# A nanobody against the acidic helical face of an HPt domain from *Mucispirillum*

This note concerns a nanobody (VHH) directed at an HPt domain-containing protein from *Mucispirillum*. HPt domains relay phosphoryl groups in bacterial signalling. The site poses a problem of mixed chemistry: the target offers a helical surface rich in acidic side chains, with only a few apolar or aromatic residues among them. A binder has to answer the negative charge and also find enough greasy surface to bury. All structures and binding effects described here were computed, and none was measured.

Target sequence: MKVDMETLAKSTGISNIEQLKGFVNDFFTICSKDLARIPQVIEKGDNEALIRHSHNIYGAAYRLRLEDIKQAAACLVRAANNMETEKYDKLYDELAEVFTTSSLDYKETA

Starting nanobody sequence: QVQLVESGGGLVQAEGSLRLSCLVSGDVFFIFKMGWYRQAPGKQREFVARIYFSGRTEYADSVRGRFTISKDNSKKTLYLQMGSLQPEDTAVYYCRLDLRRAYWGQGTQVTVSS

Predicted starting complex, target first:
């Protein structure tokens, strides 16, 4: 997924590009910690923590209009709310992939 | 930029063991969707093993039970533990990262003598 600062500025309503860059930087830094904890909480069967971490990523991606990350996180949140434990690993892998590729795309353009 | 560097290849007798390493350098948060491929002389490059960030693994039928793929995210290193090696395992082994596109290492030679 491409992270385009001009498009993000329009969609978020944040006209200060340096402030927007700060929010995007914070997103990848903070949410990478949530993402890194998910395998542990799946292993422990801590479904409440799974929902919390995945929803944190979902909400932050939603506010920044990071659509591909938002959609992948939403799939994991929905599976967790429905206790579809057999889907967790694959949905997590899909979220981790889109998160990582988006982070690399952002760093290459910033 | 992402670069992959394999090491650990060499000459080993049949039924022996080797451990290959692949160091990932570059600006990535995680090691995921990485694998090992191999190419014997005159043959096409073939899949050996893959590991995902979740820890899920996949193996080619020819190596299942003999090879173990693993990773160490803190060292940004992918491993392939190869046991019960046979002459048919002789090949150049490549690590691969599947991200936006495939990244390949330079390869490391494994030679299994009978």
């Amino acid at each position: 997924m491409k992270v385009d600062m001009e498009t993000l500025a329009k969609s978020t309503g944040i006209s200060n590009i340096e402030q927007l860059k700060g929010f995007v930087n914070d997103f990848f830094t903070i949410c990478s910690k949530d993402l890194a904890r998910i395998p542990q909480v799946i292993e422990k069967g801590d479904n409440e923590a799974l929902i919390r971490h995945s929803h944190n990523i979902y909400g932050a991606a939603y506010r920044l209009r990071l659509e591909d990350i938002k959609q992948a996180a939403a799939c994991l949140v929905r599976a967790a709310n429905n206790m579809e434990t057999e889907k967790y690993d694959k949905l997590y892998d899909e979220l981790a992939e889109v998160f990582t590729t988006s982070s690399l795309d952002y760093k290459e353009t910033a | 930029q992402v670069q992959l560097v394999e090491s650990g290849g060499g000459l080993v007798q049949a039924e022996g063991s080797l451990r290959l390493s692949c160091l990932v350098s570059g600006d990535v948060f995680f090691i995921f969707k990485m694998g090992w491929y191999r190419q014997a002389p005159g043959k096409q490059r073939e899949f050996v093993a893959r590991i995902y960030f979740s820890g899920r693994t996949e193996y080619a039928d020819s190596v299942r039970g003999r090879f173990t793929i693993s990773k160490d995210n803190s060292k940004k290193t992918l491993y392939l533990q190869m046991g019960s090696l046979q002459p048919e395992d002789t090949a150049v082994y490549y690590c691969r990262l599947d991200l936006r596109r495939a990244y390949w290492g330079q390869g490391t030679q494994v030679t299994v003598s009978s």

Residues are numbered sequentially along each chain as shown, not by an antibody numbering scheme.

On the target, the acids were D89, D93, E97, D105 and E108, with Y92, A96, T100 and L104 between them and K90 and K107 nearby. In the starting model, the binder's CDR1 placed F29, F30 and F32 against the helices, while its K33 formed a salt bridge with target E97. In CDR2, Y52 and F53 lay against D93 and Y92, S54 hydrogen-bonded to D93, and R56 paired with D93. In CDR3, L99 covered T100, T101 and L104, and R100 paired with D105 and E108.

Each step below was compared with the baseline, meaning the best design up to that point.

## 1. D27N + F29P

This pair of CDR1 substitutions was predicted to be beneficial, and both were carried into the baseline. In the starting design, D27 rested on target K107, and F29 lay against S32, F99 and S103. Afterwards N27 made only loose contact with L104 and K107, P29 had no lasting contact, and the binder's L99 no longer touched T100. The modelled contacts therefore shrank, and they do not explain the gain. Nor can it be assigned to either substitution, since the two were made together.

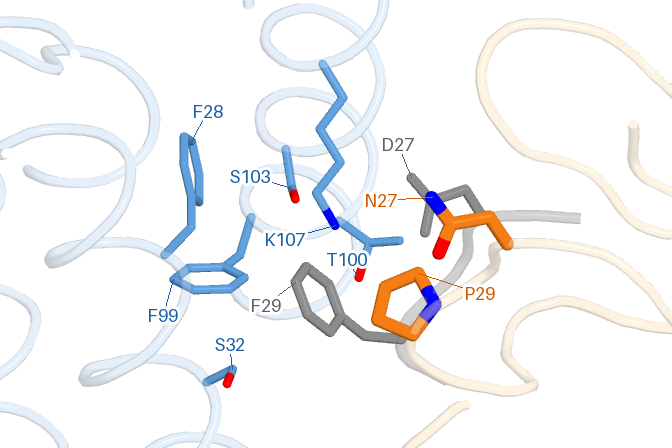
Close-up of D27N + F29P, with the old side chains in gray, the new ones in orange and target residues, including F99, S103 and K107, in blue. In every panel, a dashed line is a polar contact in that particular model; a bond that most other predictions lack is treated as absent in the text.

## 2. V28I

This CDR1 substitution was predicted to be probably deleterious, and the baseline kept V28. The valine had no lasting contact with the target in that baseline. The slightly larger I28 reached target L104, and the binder's L99 regained T100. On contacts alone the change looks favorable, so the interface offers no explanation for the doubtful loss. One added apolar contact was evidently not enough to improve the prediction.

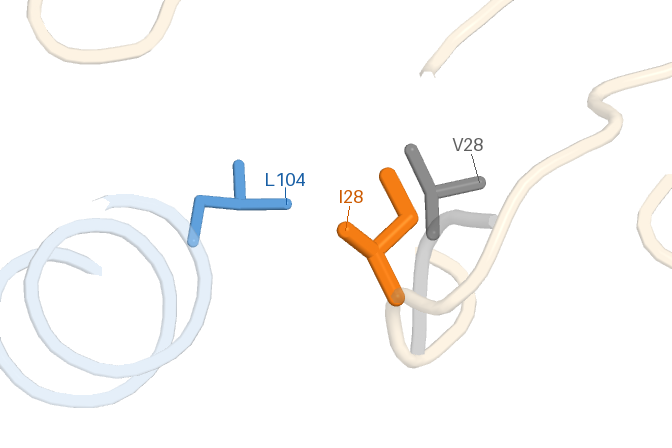
Close-up of V28I beside target residue L104.

## 3. K33E + Y52M + L99H

Together, these substitutions were predicted to be strongly deleterious, and none was retained. They touched all three loops. In the baseline, K33 of CDR1 formed a salt bridge with target E97, Y52 of CDR2 lay against D93, and L99 of CDR3 covered L104. The modelling gave no dependable placement for the variant, so its new contacts cannot be described. A plausible contribution is charge: E33 would bring a negative group to a spot where the lysine had been answering a target acid. The separate effects of M52 and H99 remain unknown.

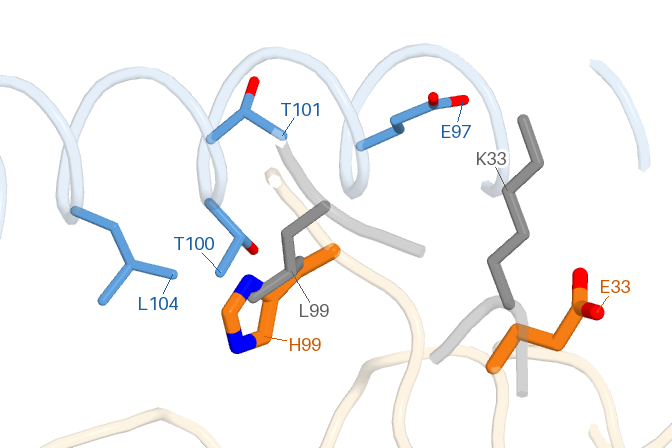
Close-up of K33E and L99H, with target residues E97, T100, T101 and L104.

## 4. K33N + R56Y

The complex was predicted to be strongly destabilized by this pair, and the baseline was unchanged. K33 had its salt bridge with E97, while R56 in CDR2 rested on D89 and formed a salt bridge with D93. Both replacements are uncharged. The likely cost is the loss of two positive charges from an acidic surface, although the model did not settle on a trustworthy arrangement that would show what replaced them. Which of the two mattered more cannot be told.

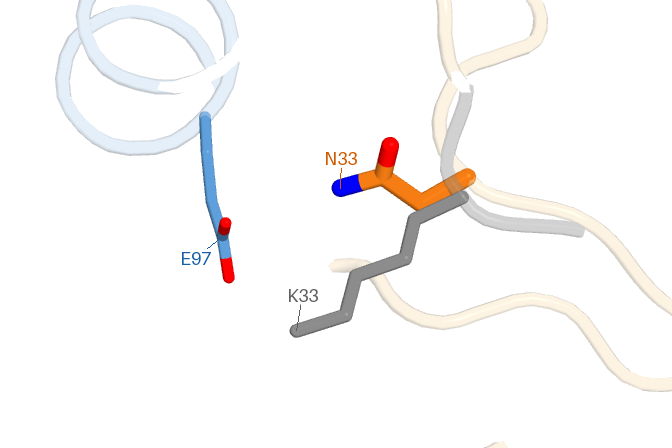
Close-up of K33N near target residue E97, with the variant laid onto the earlier design's pose.

## 5. K33E + S54H

This combination was predicted to be strongly deleterious and was not carried forward. K33 again gave up its salt bridge with E97 for a negative side chain. S54, in CDR2, had rested on target D89 and hydrogen-bonded to D93 through both its backbone and its side chain. No reliable pose emerged for the variant. Repulsion between E33 and the target's acids is a reasonable inference, but the bulkier H54 may also have contributed, and this step does not separate them.

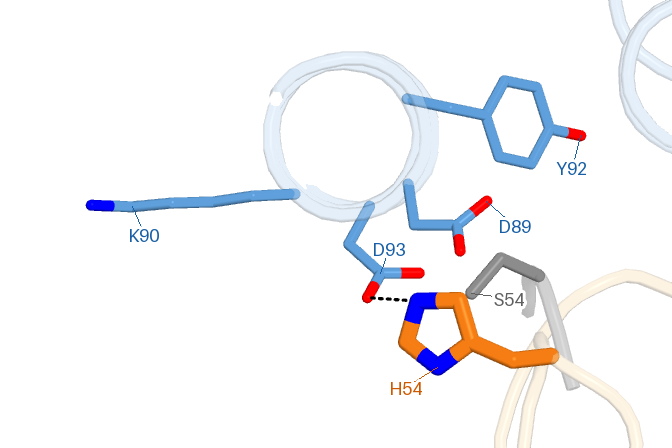
Close-up of S54H, with target residues D89, K90, Y92 and D93.

## 6. V28I + I31P + F32S

As a set, these three CDR1 substitutions were predicted to stabilize the complex, and all three entered the baseline. F32 had lain against target E97 and T100, whereas S32 had no lasting contact. I28 only grazed L104, and position 31 was without steady contact before and after. The gains appeared in CDR2: F53 now covered E97 and T100, and R56 reached K90. F30 lost A36. The smaller S32 may have left room for F53 to take over part of the surface that F32 had covered. The credit belongs to the set, and V28I alone had earlier been predicted to be probably deleterious.

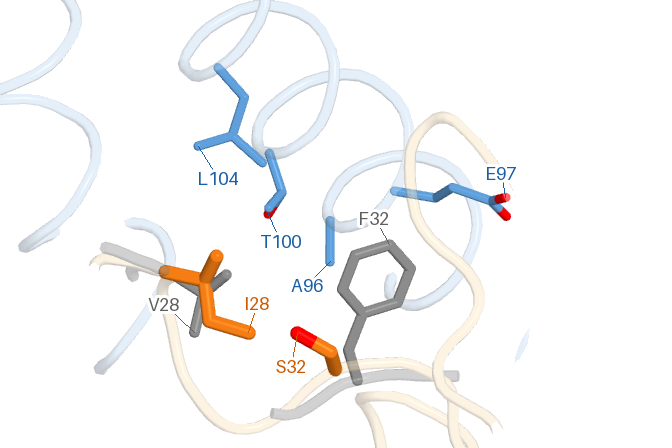
Close-up of V28I and F32S, with target residues A96, E97, T100 and L104.

## 7. Y52A

This single substitution in CDR2 was predicted to be strongly deleterious, so Y52 stayed in the baseline. The tyrosine had lain against target D93, and the alanine only just reached it. F53 picked up a contact with D93, but R56 lost K90. Because nothing else was changed, the predicted penalty can be traced to position 52. It probably reflects the loss of the large aromatic side chain, which the small A52 could not replace.

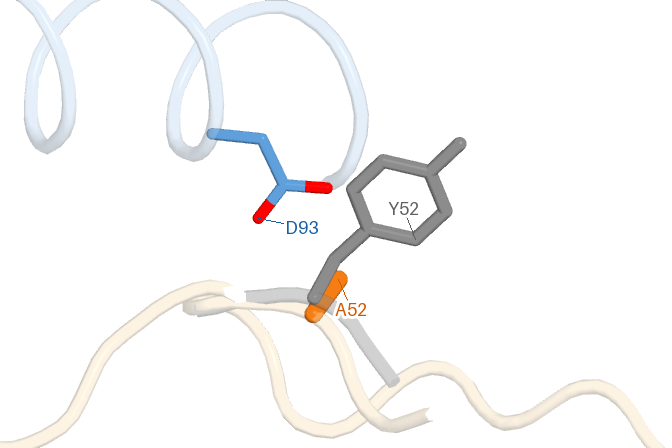
Close-up of Y52A beside target residue D93.

## 8. P29S

Serine at position 29 was predicted to destabilize the complex strongly, and the baseline kept its proline. By this point P29, in CDR1, was in contact with target T100 and L104. S29 held neither. F30 gained T100 while F53 lost it, so the neighboring aromatics shifted without a clear net gain. A likely reason is that serine, being smaller and more polar, offered less apolar surface to L104.

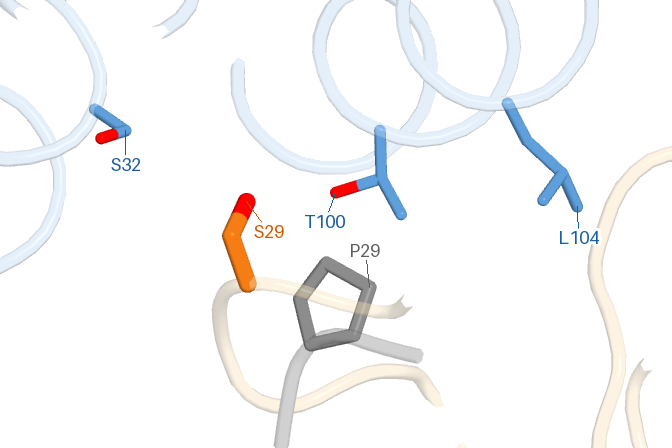
Close-up of P29S, with target residues S32, T100 and L104.

## 9. F53E + R56E + L99W

A strongly deleterious effect was predicted for this trio, and none of it was kept. In the baseline, F53 covered target A96, E97 and T100, R56 touched K90 and formed a salt bridge with D93, and L99 covered T100, T101 and L104. Two of the new side chains were negative and would face D93 and E97, so charge repulsion is the simplest inference. No credible pose was obtained for the variant, and the effect of W99 cannot be judged separately.

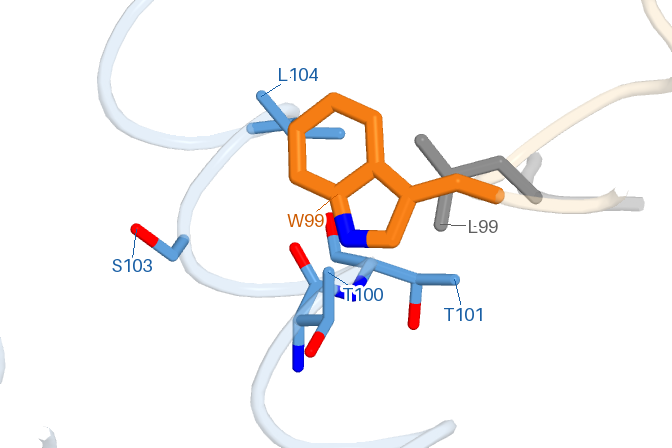
Close-up of L99W, with target residues T100, T101, S103 and L104 and the variant laid onto the earlier design's pose.

## 10. F53W + S54R + R100F

This set, too, was predicted to be strongly deleterious, and the baseline stood. F53 had its contacts with A96, E97 and T100, and S54 had its contact with D89 and its hydrogen bonds to D93. R100, in CDR3, touched T101, L104 and D105 and formed salt bridges with D105 and E108. R100F removed that positive charge, which may account for part of the loss. W53 and R54 were also much larger than the residues they replaced, and with the variant's placement uncertain, the three effects cannot be untangled.

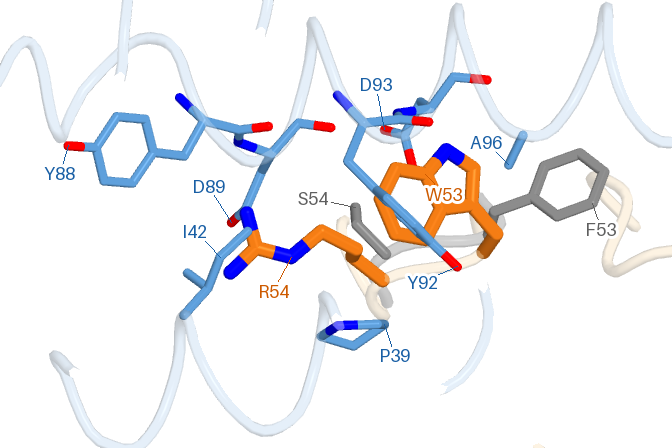
Close-up of F53W and S54R, with target residues including D89, Y92, D93 and A96 and the variant laid onto the earlier design's pose.

## 11. F53S

On its own, this CDR2 substitution was predicted to be deleterious, and F53 remained. The phenylalanine's contacts with target A96, E97 and T100 disappeared. S53 made a hydrogen bond to D93 through its backbone, but K33 lost its salt bridge with E97 and R100 lost L104. Serine could not supply the apolar, aromatic surface that F53 had offered, which is the likeliest reason for the predicted loss.

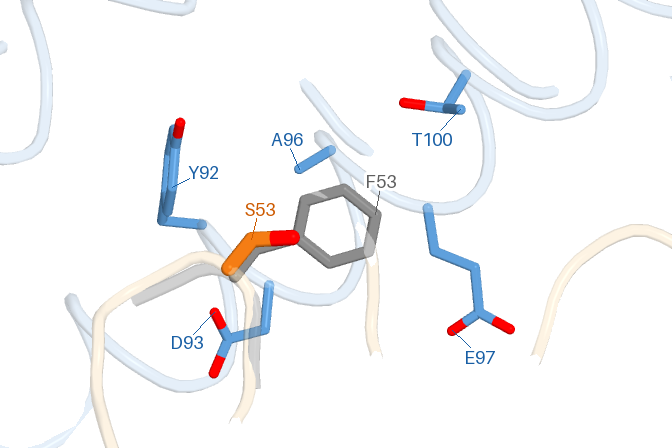
Close-up of F53S, with target residues Y92, D93, A96, E97 and T100.

## 12. F53Y + S54T + R100E

The prediction for this combination was strongly deleterious, and the baseline did not change. F53 and S54 had their established contacts, with A96, E97 and T100 and with D89 and D93 respectively, while R100 was paired with D105 and E108. Y53 and T54 were modest changes in size, but R100E reversed a charge opposite two target acids. That reversal is the plainest candidate for the loss. It remains an inference, because the variant had no dependable pose and the substitutions were not separated.

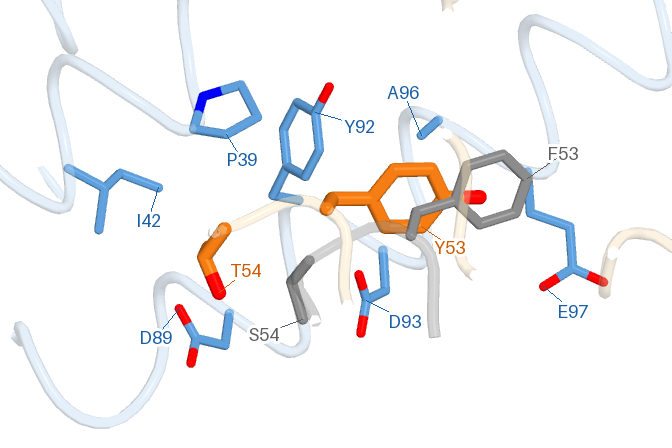
Close-up of F53Y and S54T, with target residues including D89, Y92, D93, A96 and E97.

## 13. A102D

This CDR3 substitution was predicted to be strongly beneficial, and D102 joined the baseline. Neither the alanine nor the aspartate had lasting contact with the target. The change appeared next door: the binder's R101 formed salt bridges with target D105 and E108 and rested on E108. In exchange, L99 lost T101 and L104, and R100 lost L104. The benefit was therefore probably indirect, through the new charge pairing of R101, though the contacts do not show how D102 brought it about.

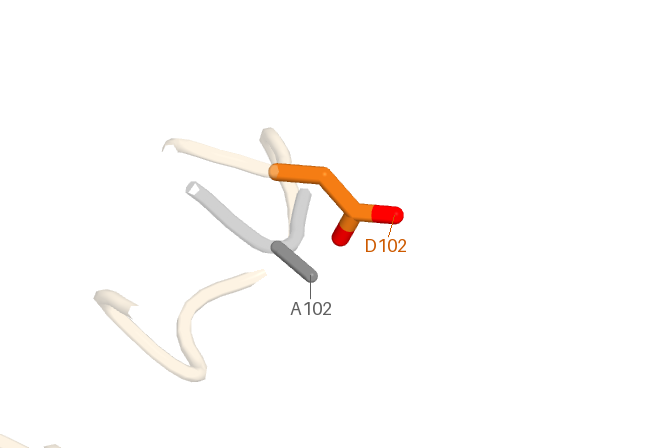
Close-up of A102D, where no target residue lies close enough to be drawn.

## 14. S54T + R101D

This pair was predicted to destabilize the complex strongly, and neither substitution was adopted. T54 kept the contact with D89 and both hydrogen bonds to D93, and it added contacts with Y92 and D93. At position 101, however, the arginine's salt bridges gave way to an aspartate close to D105 and E108. L99 regained T101 and Y103 hydrogen-bonded to E108, while R56 lost K90. Repulsion between like charges at D101 is the likeliest cause, although T54 was not tested alone.

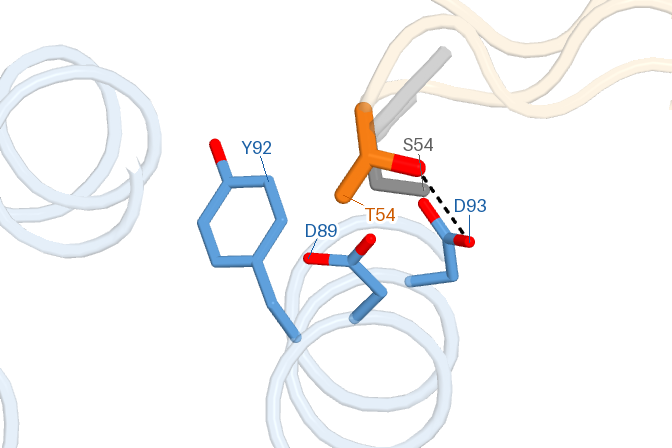
Close-up of S54T, with target residues D89, Y92 and D93.

## 15. N27T + K33R + Y52F

Conservative as they look, these substitutions were together predicted to be strongly deleterious, and the baseline was kept. R33 preserved the salt bridge with E97 but not the closer contact around it, F52 still lay against D93, and T27 lost N27's loose contact with K107. Farther away, R101 lost its salt bridge with D105 and its contact with E108, R56 lost K90, and R100 gained D105 and a salt bridge with E108. The weakened role of R101 may be part of the reason, but the contacts do not assign the loss to any one substitution.

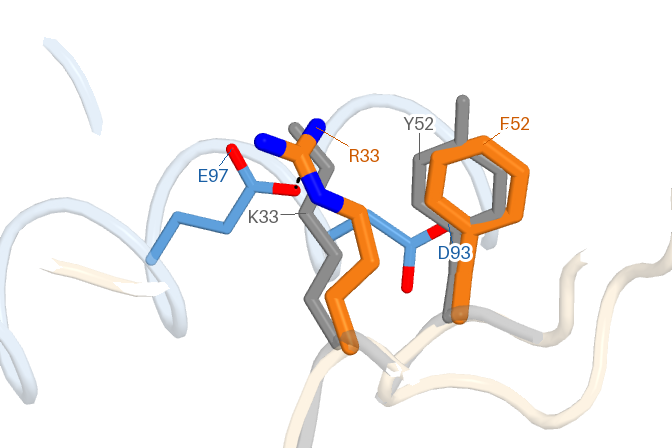
Close-up of K33R and Y52F, with target residues D93 and E97.

## 16. F53Y

Adding a single hydroxyl group at position 53 was predicted to be strongly deleterious, so F53 stayed. Y53 kept Y92, A96 and E97 and the backbone hydrogen bond to D93, but lost T100. P29 and L99 gained L104, and R100 gained D105. Against that, R56 lost K90, and R101 lost its salt bridge with D105 and its contact with E108. The added polar group may suit this partly apolar spot poorly, yet the local contacts changed too little to explain the size of the effect.

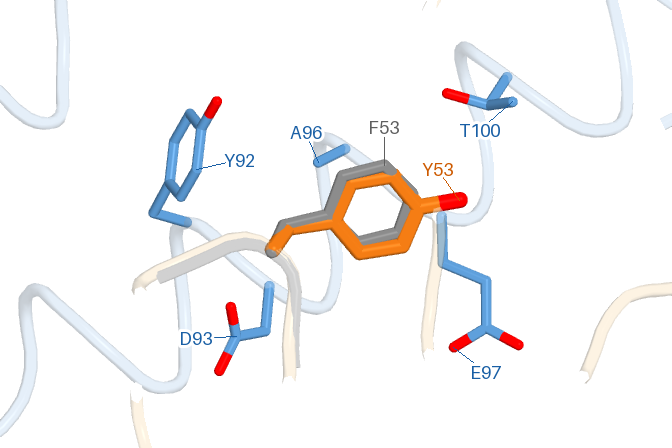
Close-up of F53Y, with target residues Y92, D93, A96, E97 and T100.

## 17. S54K

Lysine at position 54 was predicted to be strongly deleterious, and S54 was retained. The serine had rested on D89 and hydrogen-bonded to D93 through both its backbone and its side chain. A positive charge might seem welcome beside two acids, but the modelling found no trustworthy placement for the variant. The long side chain may simply not fit where the small serine did.

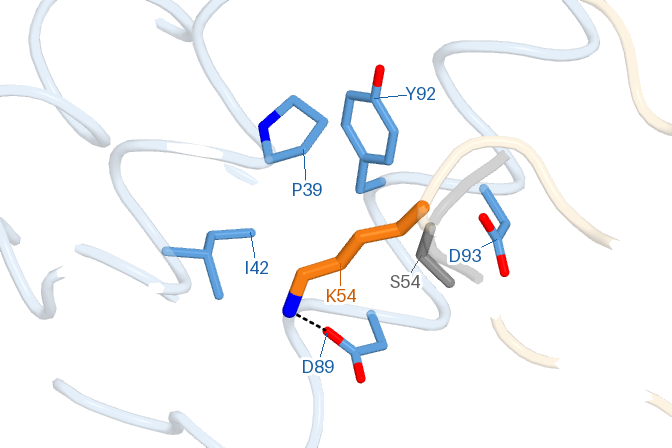
Close-up of S54K, with target residues P39, I42, D89, Y92 and D93.

## The final design

The best design overall was the baseline established by A102D. It carried D27N, V28I, F29P, I31P, F32S and A102D, and it was predicted to bind far better than the starting nanobody.

Final nanobody sequence: QVQLVESGGGLVQAEGSLRLSCLVSGNIPFPSKMGWYRQAPGKQREFVARIYFSGRTEYADSVRGRFTISKDNSKKTLYLQMGSLQPEDTAVYYCRLDLRRDYWGQGTQVTVSS

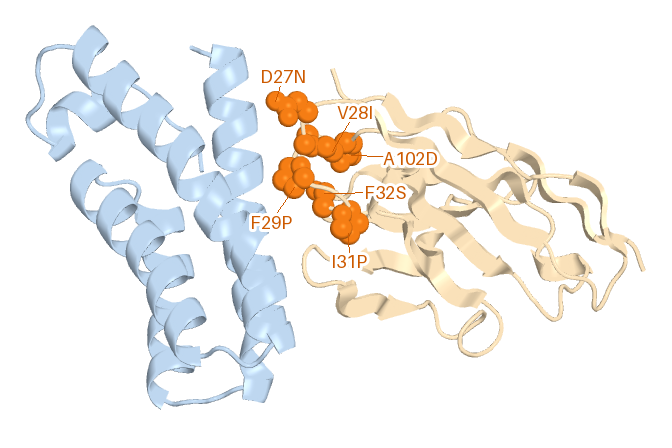
The whole final complex, with the target in pale blue, the binder in pale orange and the side chains that differ from the start shown as orange spheres.

## What this target wants from a binder

The predictions favor a binder that meets the acidic helices with positive charge and fills the gaps between acids with well-chosen apolar and aromatic groups. CDR2 carried much of the modelled interface. Position 53 favored phenylalanine, which covered Y92, A96, E97 and T100; serine and tyrosine were each predicted to be worse when tested alone. Position 52 favored a large aromatic residue over alanine, and Y52F was tried only alongside other changes. Position 54 favored a small serine beside D89 and D93. Lysine failed there alone, while histidine, arginine and threonine appeared only in unfavorable combinations.

Positive charge was favored at positions 33, 56 and 101, opposite E97, D93, and D105 with E108. The evidence is suggestive, because every replacement at these positions came with other substitutions. Acidic side chains there are best avoided, and even K33R belonged to an unfavorable set. R100 is a similar case: it ended in contact with T101, and its replacements were also tested only in combination.

In CDR1, proline at position 29 was favored over serine, while the benefit of the other CDR1 changes is known only for the groups in which they were made. Finally, D102 shows that a residue without target contacts of its own can matter, probably by helping a neighbor to reach the target's acids.